# Mutating an antibody Fv against UPF0235 protein GH150_05605

The target was UPF0235 protein GH150_05605, or possibly one domain of it: MRVKVRVQPKAAREEVMEQLDGTLKVKTTAPPVKGAANRACIELLAKHFGVKRSNVRIIAGHTSRDKIVEVIGTNQV

The starting design was an antibody Fv: VH: EVQLQQSGAELVRAGSSVKMSCKASGYTSEWSSINWVKQRPGQGLEWIGYINTDSGKTKYNEKFKGKTTLTVDKSSSTAYMQLRSLTSEDSAVYFCARVDSLDDDYGLDYWGQGTTLTVSS VL: DIQMTQTTSSLSASLGDRVTISCRASQDIDNYLNWYQQKPDGTVSLLIYYASTLFSGVPSRFSGSGSGTDYSLTISNLEQEDIATYFCQQSEDLPGTFGGGTKLEIK

Here is the predicted structure of the unmutated complex.
């Protein structure tokens, strides 16, 4: 499934929040450098959806706060 | 222009169920989330939940889980809310309202006119 | 759940006045604060989203301000059509909670 994500780096704590349209706001303590914030985003979303990190993939917006993320949610295999 | 037309007022008995509708018109292919809001007389607004009109994904305020079922018919651009096990506390005006998923900074940008529900004993 | 508080439940003012309606969140909501107008006939309209952005078609006499936990709606040059109840709502995190509303009357 695909979900809209907005990343907020350098937040006071790490958390995932949900907006009125289902967009996920990802707050991370990671600095606003692209590799660190993106890795933290993937980690937080994997925990949020209960999936492996390899099943969470940023498919658009790698250099933007606004991203499209693909989540391969599986309780199978 | 987007318009949300809600179904008419309902008078129903306690213990029954009711299903009300919210039909989008205008640019119907561009709406992505319908939210539902409850307003009791003399009380504020309560957020009930949303339904994504493309995927059918729902989220509910915990207070309304078990009470409320949200569905959508894409072919008619109509969202539905079913309330079950009705009590007098369910008597209220119920609004549907849109969030455009293309711009997630918007609030509830277009509102239906409200459906008045009266639950009698 | 994030609590939203509008401490003033009703407000009277004169035509042409400037009024300010306050809204406080129980935690930082990062400007995800919306303002709605409910006319006496029950119709609800969006005025302001993201704390200060004016929704399309809304008169410029409406403005929003604030940050963190404290937000305000200002109505300049009050007109008769501004008789309504005004609600704030946070959209930072579900459930999208509303303030209790502020009823504006023109004396």
């Amino acid at each position: 499934m695909r979900v809209k994500v907005r990343v907020q780096p350098k937040a006071a704590r790490e958390e995932v929040m949900e907006q009125l349209d289902g967009t996920l706001k990802v707050k991370t303590t990671a600095p606003p450098v692209k590799g660190a914030a993106n890795r933290a985003c993937i980690e937080l979303l994997a925990k949020h959806f209960g999936v492996k990190r390899s099943n969470v993939r940023i498919i658009a917006g790698h250099t933007s706060r606004d991203k499209i993320v693909e989540v391969i949610g599986t309780n199978q295999v | 222009e987007v318009q949300l037309q809600q179904s008419g007022a309902e008078l129903v008995r306690a213990g029954s169920s009711v299903k009300m509708s919210c039909k989008a018109s205008g640019y119907t292919s561009e709406w992505s989330s319908i939210n539902w809001v409850k307003q009791r007389p003399g009380q504020g607004l309560e957020w009930i939940g949303y339904i994504n009109t493309d995927s059918g994904k729902t989220k509910y305020n915990e207070k309304f889980k078990g009470k409320t079922t949200l569905t959508v018919d894409k072919s008619s651009s109509t969202a539905y809310m079913q309330l079950r096990s009705l009590t007098s506390e369910d008597s209220a005006v119920y609004f549907c309202a849109r969030v455009d998923s293309l711009d997630d900074d918007y609030g509830l940008d277009y509102w239906g006119q409200g459906t008045t529900l009266t639950v009698s004993s | 759940d994030i609590q939203m508080t509008q401490t003033t439940s009703s407000l009277s003012a004169s035509l042409g006045d400037r009024v300010t309606i306050s809204c406080r969140a129980s935690q930082d909501i990062d400007n995800y604060l919306n303002w709605y107008q409910q006319k006496p006939d029950g119709t609800v309209s969006l005025l302001i989203y993201y704390a200060s952005t004016l929704f399309s078609g809304v008169p410029s006499r409406f403005s929003g301000s604030g940050s963190g936990t404290d937000y305000s709606l200002t109505i300049s040059n009050l007109e008769q059509e501004d008789i309504a109840t005004y609600f704030c709502q946070q959209s930072e995190d579900l459930p999208g909670t509303f303030g209790g509303g502020t009823k504006l009357e023109i004396k």

All structures and outcomes here are model predictions, untested by experiment. Numbering runs sequentially along each chain rather than by an antibody scheme. Binder residues are labelled VH or VL; all others belong to the target.

The starting Fv sat over a strand and loop running from Met17 to Gly22. Leu20 lay against VH Trp47, Tyr50, Val99 and Leu108 and VL Ser91 and Leu94, while its backbone hydrogen-bonded to VH Ser33 and Asn35. Salt bridges joined VH Lys57 and Lys59 to Glu18, VH Asp105 to Arg6, and VL Asp30 and Glu92 to Lys25.

## Trial 1

VL Leu94→Tyr and VL Gly96→Arg changed CDR-L3. The leucine had touched Glu18, Gln19 and Leu20 and shared a backbone hydrogen bond with Glu18; the glycine had grazed Leu20. The variant ranked worse and could not be placed reliably. Two larger side chains may have crowded Leu20.

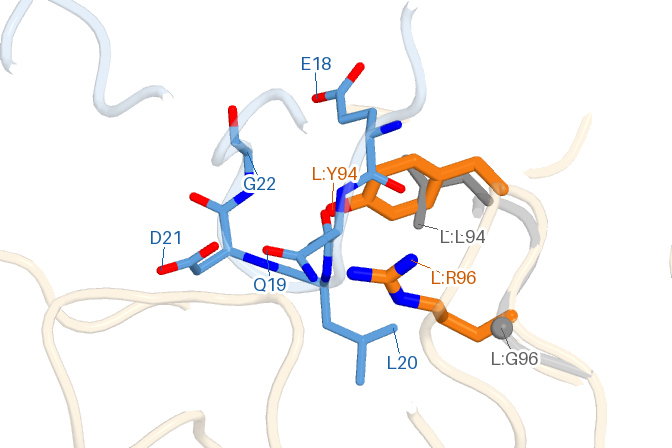
VL Leu94→Tyr and Gly96→Arg overlaid on the earlier pose near Glu18 to Gly22, with old side chains gray, new ones orange and target residues blue. These views use one predicted model apiece and draw its polar contacts as dashes; the discussion ignores those that don't recur across predictions.

## Trial 2

VH Lys57→Tyr replaced a CDR-H2 salt bridge partner of Glu18, and VL Thr53→Asn changed a CDR-L2 residue with no lasting contact. The modelled interface improved greatly, making this the running best.

VH Tyr57 lay against Met1, Phe49 and Gln76, while VL Asn53 stayed clear of the target. New hydrogen bonds joined VH Thr58 to Gln76, VL Glu92 to Gln19, and the VL Ser91 backbone to that of Leu20, which lost its bonds to VH Ser33 and Asn35. Burying a ring against methionine and phenylalanine plausibly outweighed the salt bridge, though the tyrosine was not tested alone.

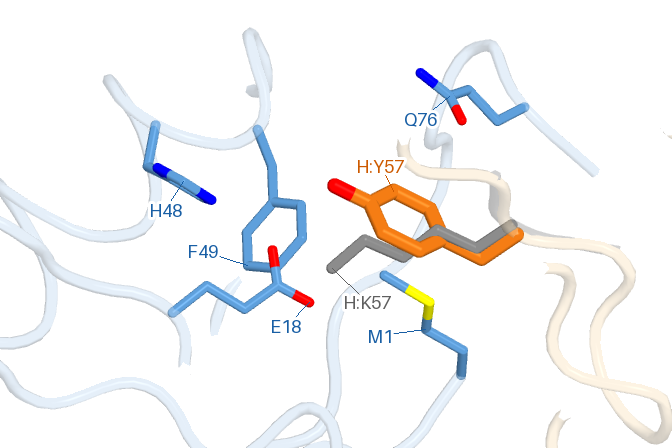
VH Lys57→Tyr near Met1, Glu18, Phe49 and Gln76, with the old binder overlaid on the new pose.

## Trial 3

VH Trp31→Phe, VH Leu102→Gln and VH Asp103→Leu came together. The CDR-H1 tryptophan had covered Arg2, Val3, Lys4 and Ile68; in CDR-H3, the leucine had brushed Lys4 and the aspartate had no stable partner. The set was predicted to destabilize the complex and was dropped.

The new residues made the same contacts as the old, offering no explanation. Elsewhere, the Leu20 backbone returned from VL Ser91 to VH Ser33 and Asn35, and VL Glu92 lost its bond to Gln19.

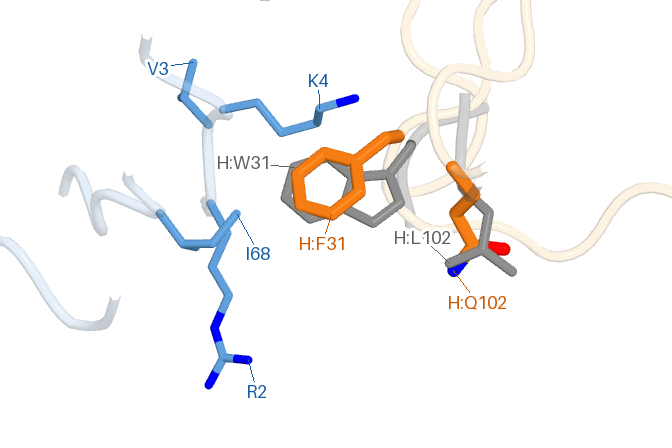
VH Trp31→Phe and Leu102→Gln with Arg2, Val3, Lys4 and Ile68.

## Trial 4

VH Asp105→Ile removed a CDR-H3 acid that now lay against the like-charged Asp21, and VL Asp93→Lys reversed a CDR-L3 charge beside Met17. The variant ranked about the same, so the running best stood.

VH Ile105 found no partner, and VL Lys93 still touched Met17. VH Glu30 gained a salt bridge to Arg2, but VH Thr58 lost its bond to Gln76. Any relief from repulsion may have been offset by lost contact.

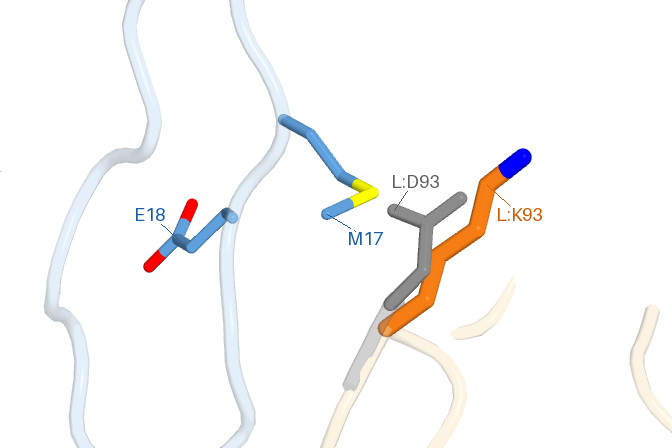
VL Asp93→Lys beside Met17 and Glu18.

## Trial 5

VH Trp31→Phe and VH Leu102→Gln, at the positions facing Arg2 to Lys4, were combined with VH Ser101→Ala. The serine had touched Asp21 and bonded to Lys4 through its own backbone. The set was predicted to stabilize the complex and became the running best.

VH Ala101 kept both contacts, neither evidently needing a hydroxyl. VH Phe31 covered Arg2 to Lys4 without Ile68, and VH Gln102 skimmed Lys4. The contrast with trial 3 suggested that gaining VH Ala101 or keeping VH Asp103 mattered, but the contacts did not show why.

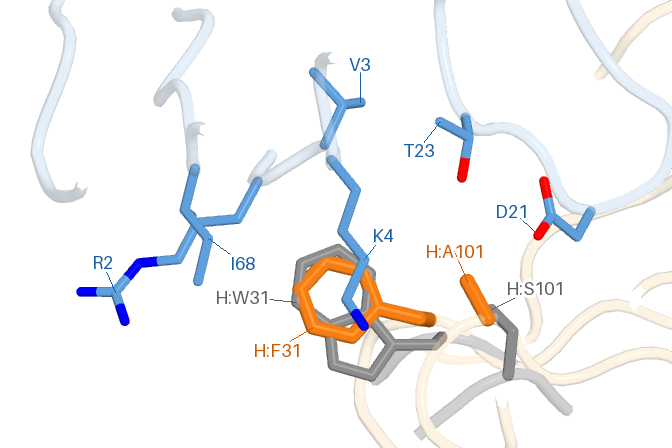
VH Trp31→Phe and Ser101→Ala near Arg2, Val3, Lys4, Asp21 and Ile68.

## Trial 6

The mutations were VH Phe31→Glu, VL Glu92→Gln and VL Leu94→His. The phenylalanine had covered Arg2 to Lys4, the glutamate had engaged Met17, Gln19 and Lys25, and the leucine had lain along Glu18 to Leu20. The variant ranked far worse, with no dependable binding mode. Losing nonpolar surface and the charge facing Lys25 could each have contributed.

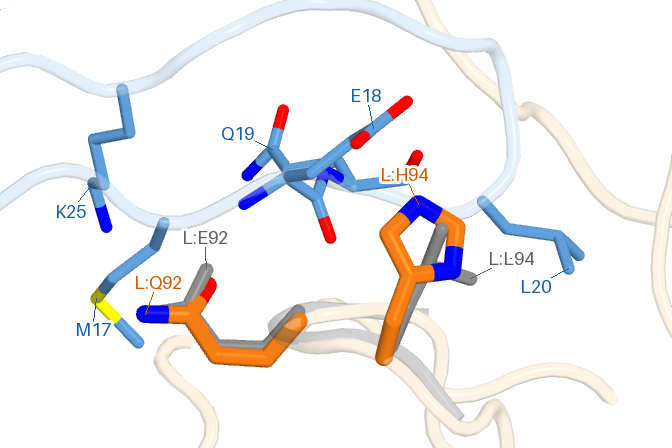
VL Glu92→Gln and Leu94→His overlaid on the earlier pose near Met17 to Leu20 and Lys25.

## Trial 7

VH Tyr57→Thr shortened the residue resting on Met1, Phe49 and Thr74, and VL Asp30→Tyr replaced a CDR-L1 salt bridge partner of Lys25. A large destabilization was predicted, and the pose became uncertain. Threonine probably could not span the ring's patch, and tyrosine offered Lys25 no countercharge.

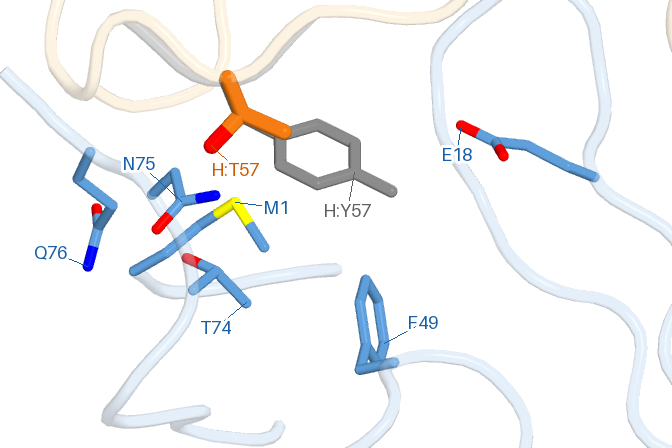
VH Tyr57→Thr overlaid on the earlier pose near Met1, Phe49 and Thr74.

## Trial 8

VH Ser55→Ala and VH Tyr57→Pro changed residues touching Met1, the tyrosine also reaching Phe49 and Thr74. VL Tyr32→Ser changed a CDR-L1 neighbour of Gln19. This combination ranked far worse and gave no trustworthy pose. Both aromatic surfaces were gone, and proline may also have distorted CDR-H2.

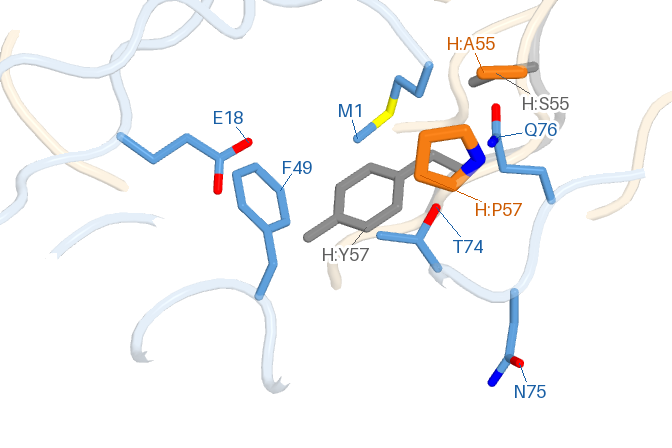
VH Tyr57→Pro and Ser55→Ala overlaid on the earlier pose near Met1, Phe49 and Thr74.

## Trial 9

VH Tyr106→Lys, VL Tyr32→His and VL Ser91→His were tried together. The old residues had, respectively, grazed Leu20 and Asp21, rested on Gln19, and touched Leu20 while sharing a backbone hydrogen bond with it. The modelled interface deteriorated sharply.

VH Lys106 had no consistent contact, and VL His32 only brushed Gln19 and Lys25. VL His91 touched Leu20 without the backbone bond, and VH Tyr57 left Phe49. A bulkier residue beside Leu20 may have shifted the target.

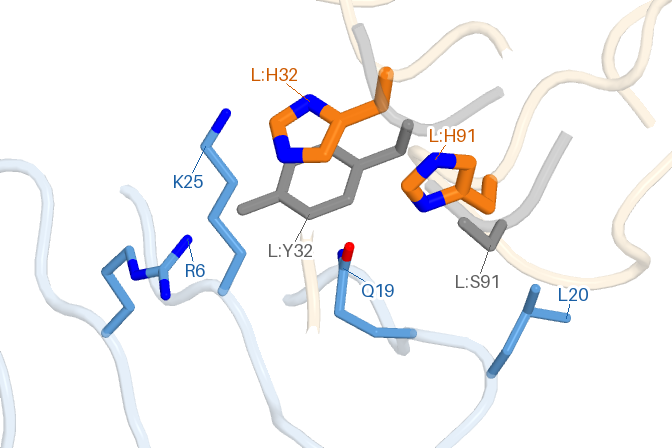
VL Ser91→His and Tyr32→His with Arg6, Gln19, Leu20 and Lys25.

## Trial 10

VH Tyr106→Phe and VH Gly107→Ala altered CDR-H3 residues that had lightly touched Leu20, the tyrosine also grazing Asp21. The pair was predicted to destabilize the complex greatly.

VH Phe106 settled against Gln19, Asp21 and Thr23, while VH Ala107 still skimmed Leu20. As in trials 3 and 9, the Leu20 backbone switched to VH Ser33 and Asn35, and VL Glu92 lost its bond to Gln19. The added packing apparently came with a less favorable seating of the target loop.

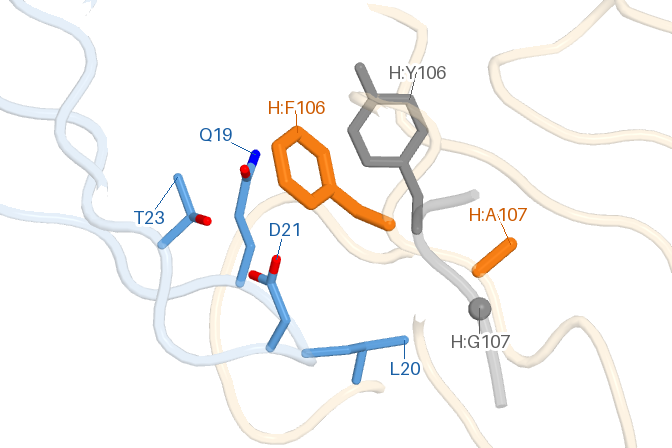
VH Tyr106→Phe and Gly107→Ala near Gln19, Leu20, Asp21 and Thr23.

## Trial 11

VH Phe31→His changed the ring over Arg2 to Lys4, and VH Tyr57→Ile the ring on Met1, Phe49 and Thr74. The variant ranked far worse, and its placement was unreliable. Branched isoleucine may have been a poor substitute for a flat ring, although the more polar histidine could also have been responsible.

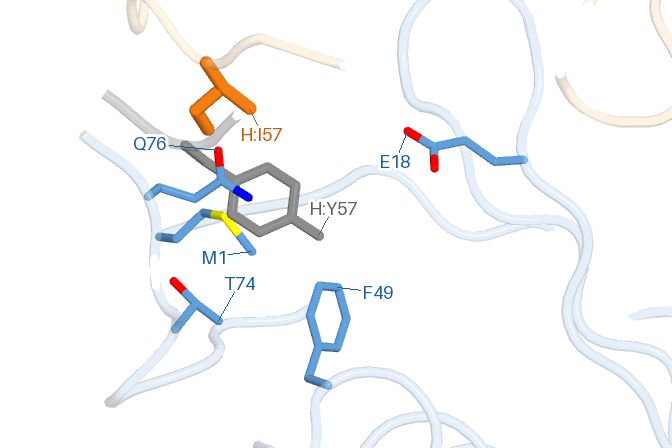
VH Tyr57→Ile with Met1, Glu18, Phe49, Thr74 and Gln76.

## Trial 12

VH Tyr50→Gln replaced a CDR-H2 residue that had touched and hydrogen-bonded to Glu18. VL Asp93→Lys replaced one that had touched Met17 and bonded to the Glu18 backbone. The modelled interface improved, and both were carried forward.

VH Gln50 hydrogen-bonded to the Leu20 backbone, while VL Lys93 kept only Met17. VH Thr58 gained a backbone bond to Gln76, and VH Ala101 closed against Lys4. A flexible amide plausibly suited the loop's backbone. The lysine had brought no net gain in trial 4, hinting at the glutamine without isolating it.

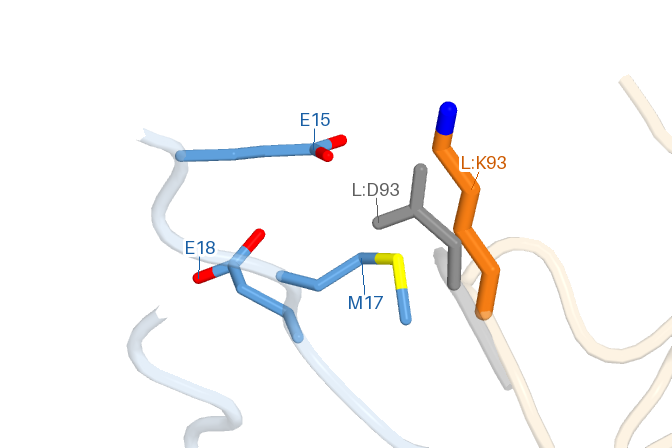
VL Asp93→Lys near Glu15, Met17 and Glu18.

## Trial 13

VH Gln102→Val, VL Tyr32→Gln and VL Ser91→Phe changed residues that had skimmed Lys4, rested on Gln19 and held Leu20, respectively. They were predicted to destabilize the complex severely, and no clear pose emerged. As in trial 9, crowding at VL 91 and loss of VL Tyr32 were plausible but inseparable causes.

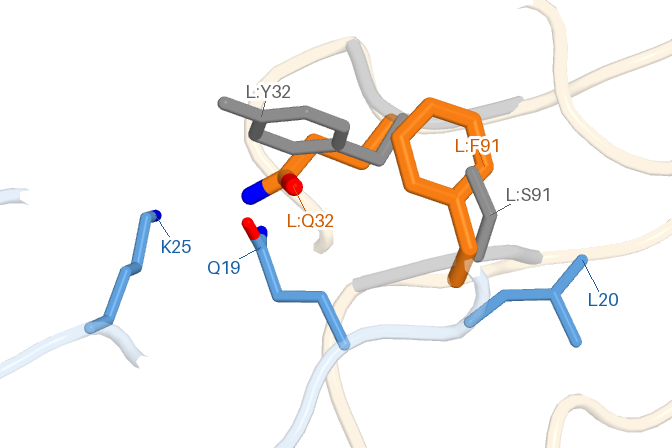
VL Ser91→Phe and Tyr32→Gln overlaid on the earlier pose near Gln19, Leu20 and Lys25.

## Trial 14

VH Asn52→Leu in CDR-H2 and VH Asp103→Leu in CDR-H3 replaced residues with no persistent target contact. The modelled interface was essentially unchanged, and neither was kept. VH Leu52 just reached Met1 and VH Leu103 found no partner, while VH Glu30 lost contact with Arg2 and VH Ala101 its packing against Lys4. The added nonpolar surface probably had little to bury against.

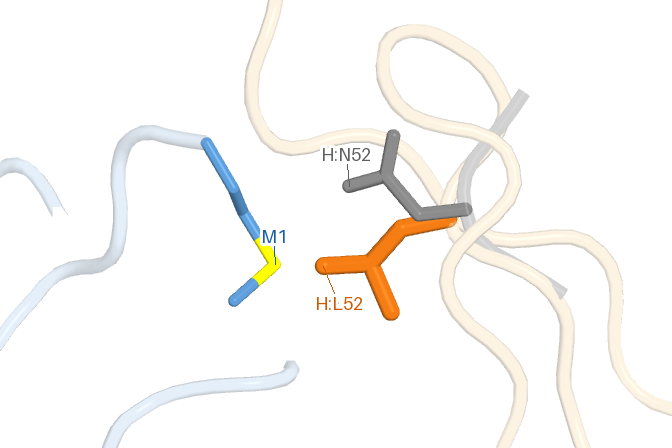
VH Asn52→Leu beside Met1.

## Trial 15

VH Tyr57→Asp, VH Gln102→Trp and VL Lys93→Asp were combined. The tyrosine had covered Met1, Phe49, Thr74 and Gln76, the glutamine had grazed Lys4, and the lysine had touched Met17. The variant ranked far worse and could not be positioned with confidence. Earlier designs had tolerated VL Asp93, so a charge on the Met1 and Phe49 patch or tryptophan's bulk seemed likelier causes.

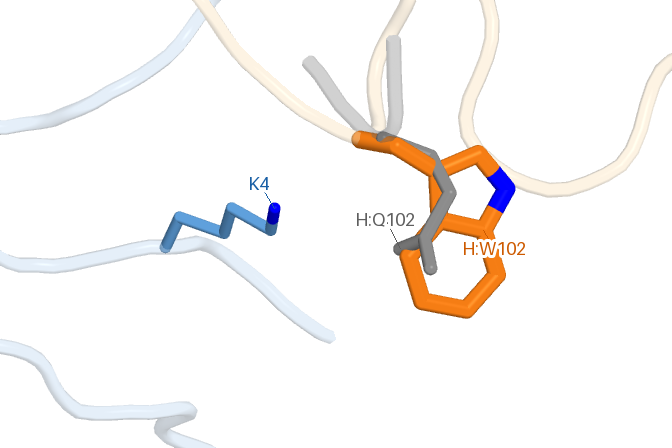
VH Gln102→Trp overlaid on the earlier pose beside Lys4.

## Trial 16

VH Gln50→Tyr, VH Tyr57→Lys and VH Ala101→Ser restored starting residues. The glutamine had bonded to the Leu20 backbone, the tyrosine had covered the Met1 and Phe49 patch, and the alanine had touched Lys4 and Asp21. The modelled interface deteriorated greatly.

VH Tyr50 and Lys57 returned to Glu18, and VH Ser101 kept its backbone bond to Lys4 but not the packing there. VH Glu30 and Phe31 left Arg2, and VH Thr58 lost its backbone bond to Gln76. Extra contacts with Glu18 apparently could not make up for these losses.

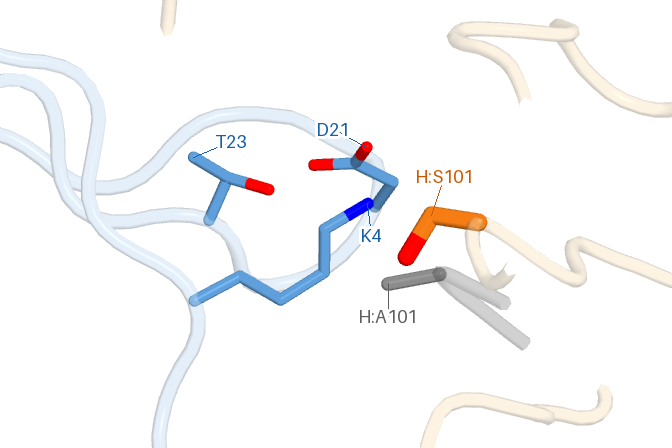
VH Ala101→Ser near Lys4, Asp21 and Thr23.

## The final design

The overall best came from trial 12. It ranked far better than the start, with a confidently modelled interface, and carried VH Trp31→Phe, Tyr50→Gln, Lys57→Tyr, Ser101→Ala and Leu102→Gln, plus VL Thr53→Asn and Asp93→Lys.

Its sequence was: VH: EVQLQQSGAELVRAGSSVKMSCKASGYTSEFSSINWVKQRPGQGLEWIGQINTDSGYTKYNEKFKGKTTLTVDKSSSTAYMQLRSLTSEDSAVYFCARVDAQDDDYGLDYWGQGTTLTVSS VL: DIQMTQTTSSLSASLGDRVTISCRASQDIDNYLNWYQQKPDGTVSLLIYYASNLFSGVPSRFSGSGSGTDYSLTISNLEQEDIATYFCQQSEKLPGTFGGGTKLEIK

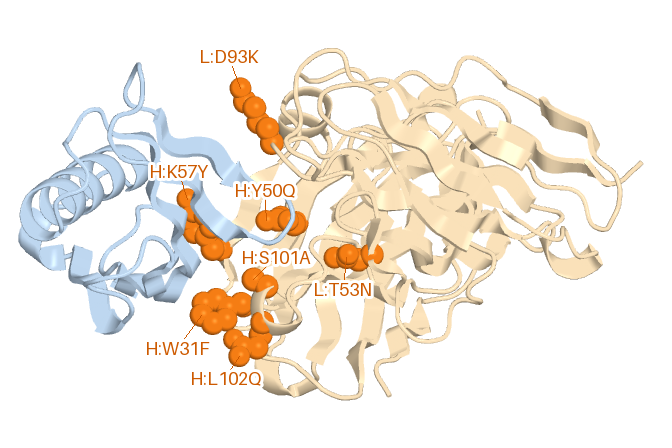
The final complex, with the target pale blue, the binder pale orange and side chains differing from the start as orange spheres.

## What this target wants

The predictions favored enclosing Leu20 with nonpolar VH Trp47, VH Leu108 and VL Leu94, with VH Gln50 and a small VL Ser91 bonding to its backbone. They also favored aromatic rings: tyrosine at VH 57 against Met1 and Phe49, phenylalanine at VH 31 across Arg2 to Lys4, and tyrosine at VL 32 on Gln19. Alanine at VH 101 fitted against Lys4 and Asp21. Complementary charges completed the site, with VL Asp30 and Glu92 at Lys25, VH Asp104 at Lys4 and VH Lys59 at Glu18.

The predictions disfavored variants that gave up the ring at VH 57 or VL 32, made VH 31 polar, neutralized the acids facing Lys25, or added bulk around Leu20 at VL 91, 94 or 96 or VH 107. Because every trial combined mutations, these preferences for individual positions remain inferences.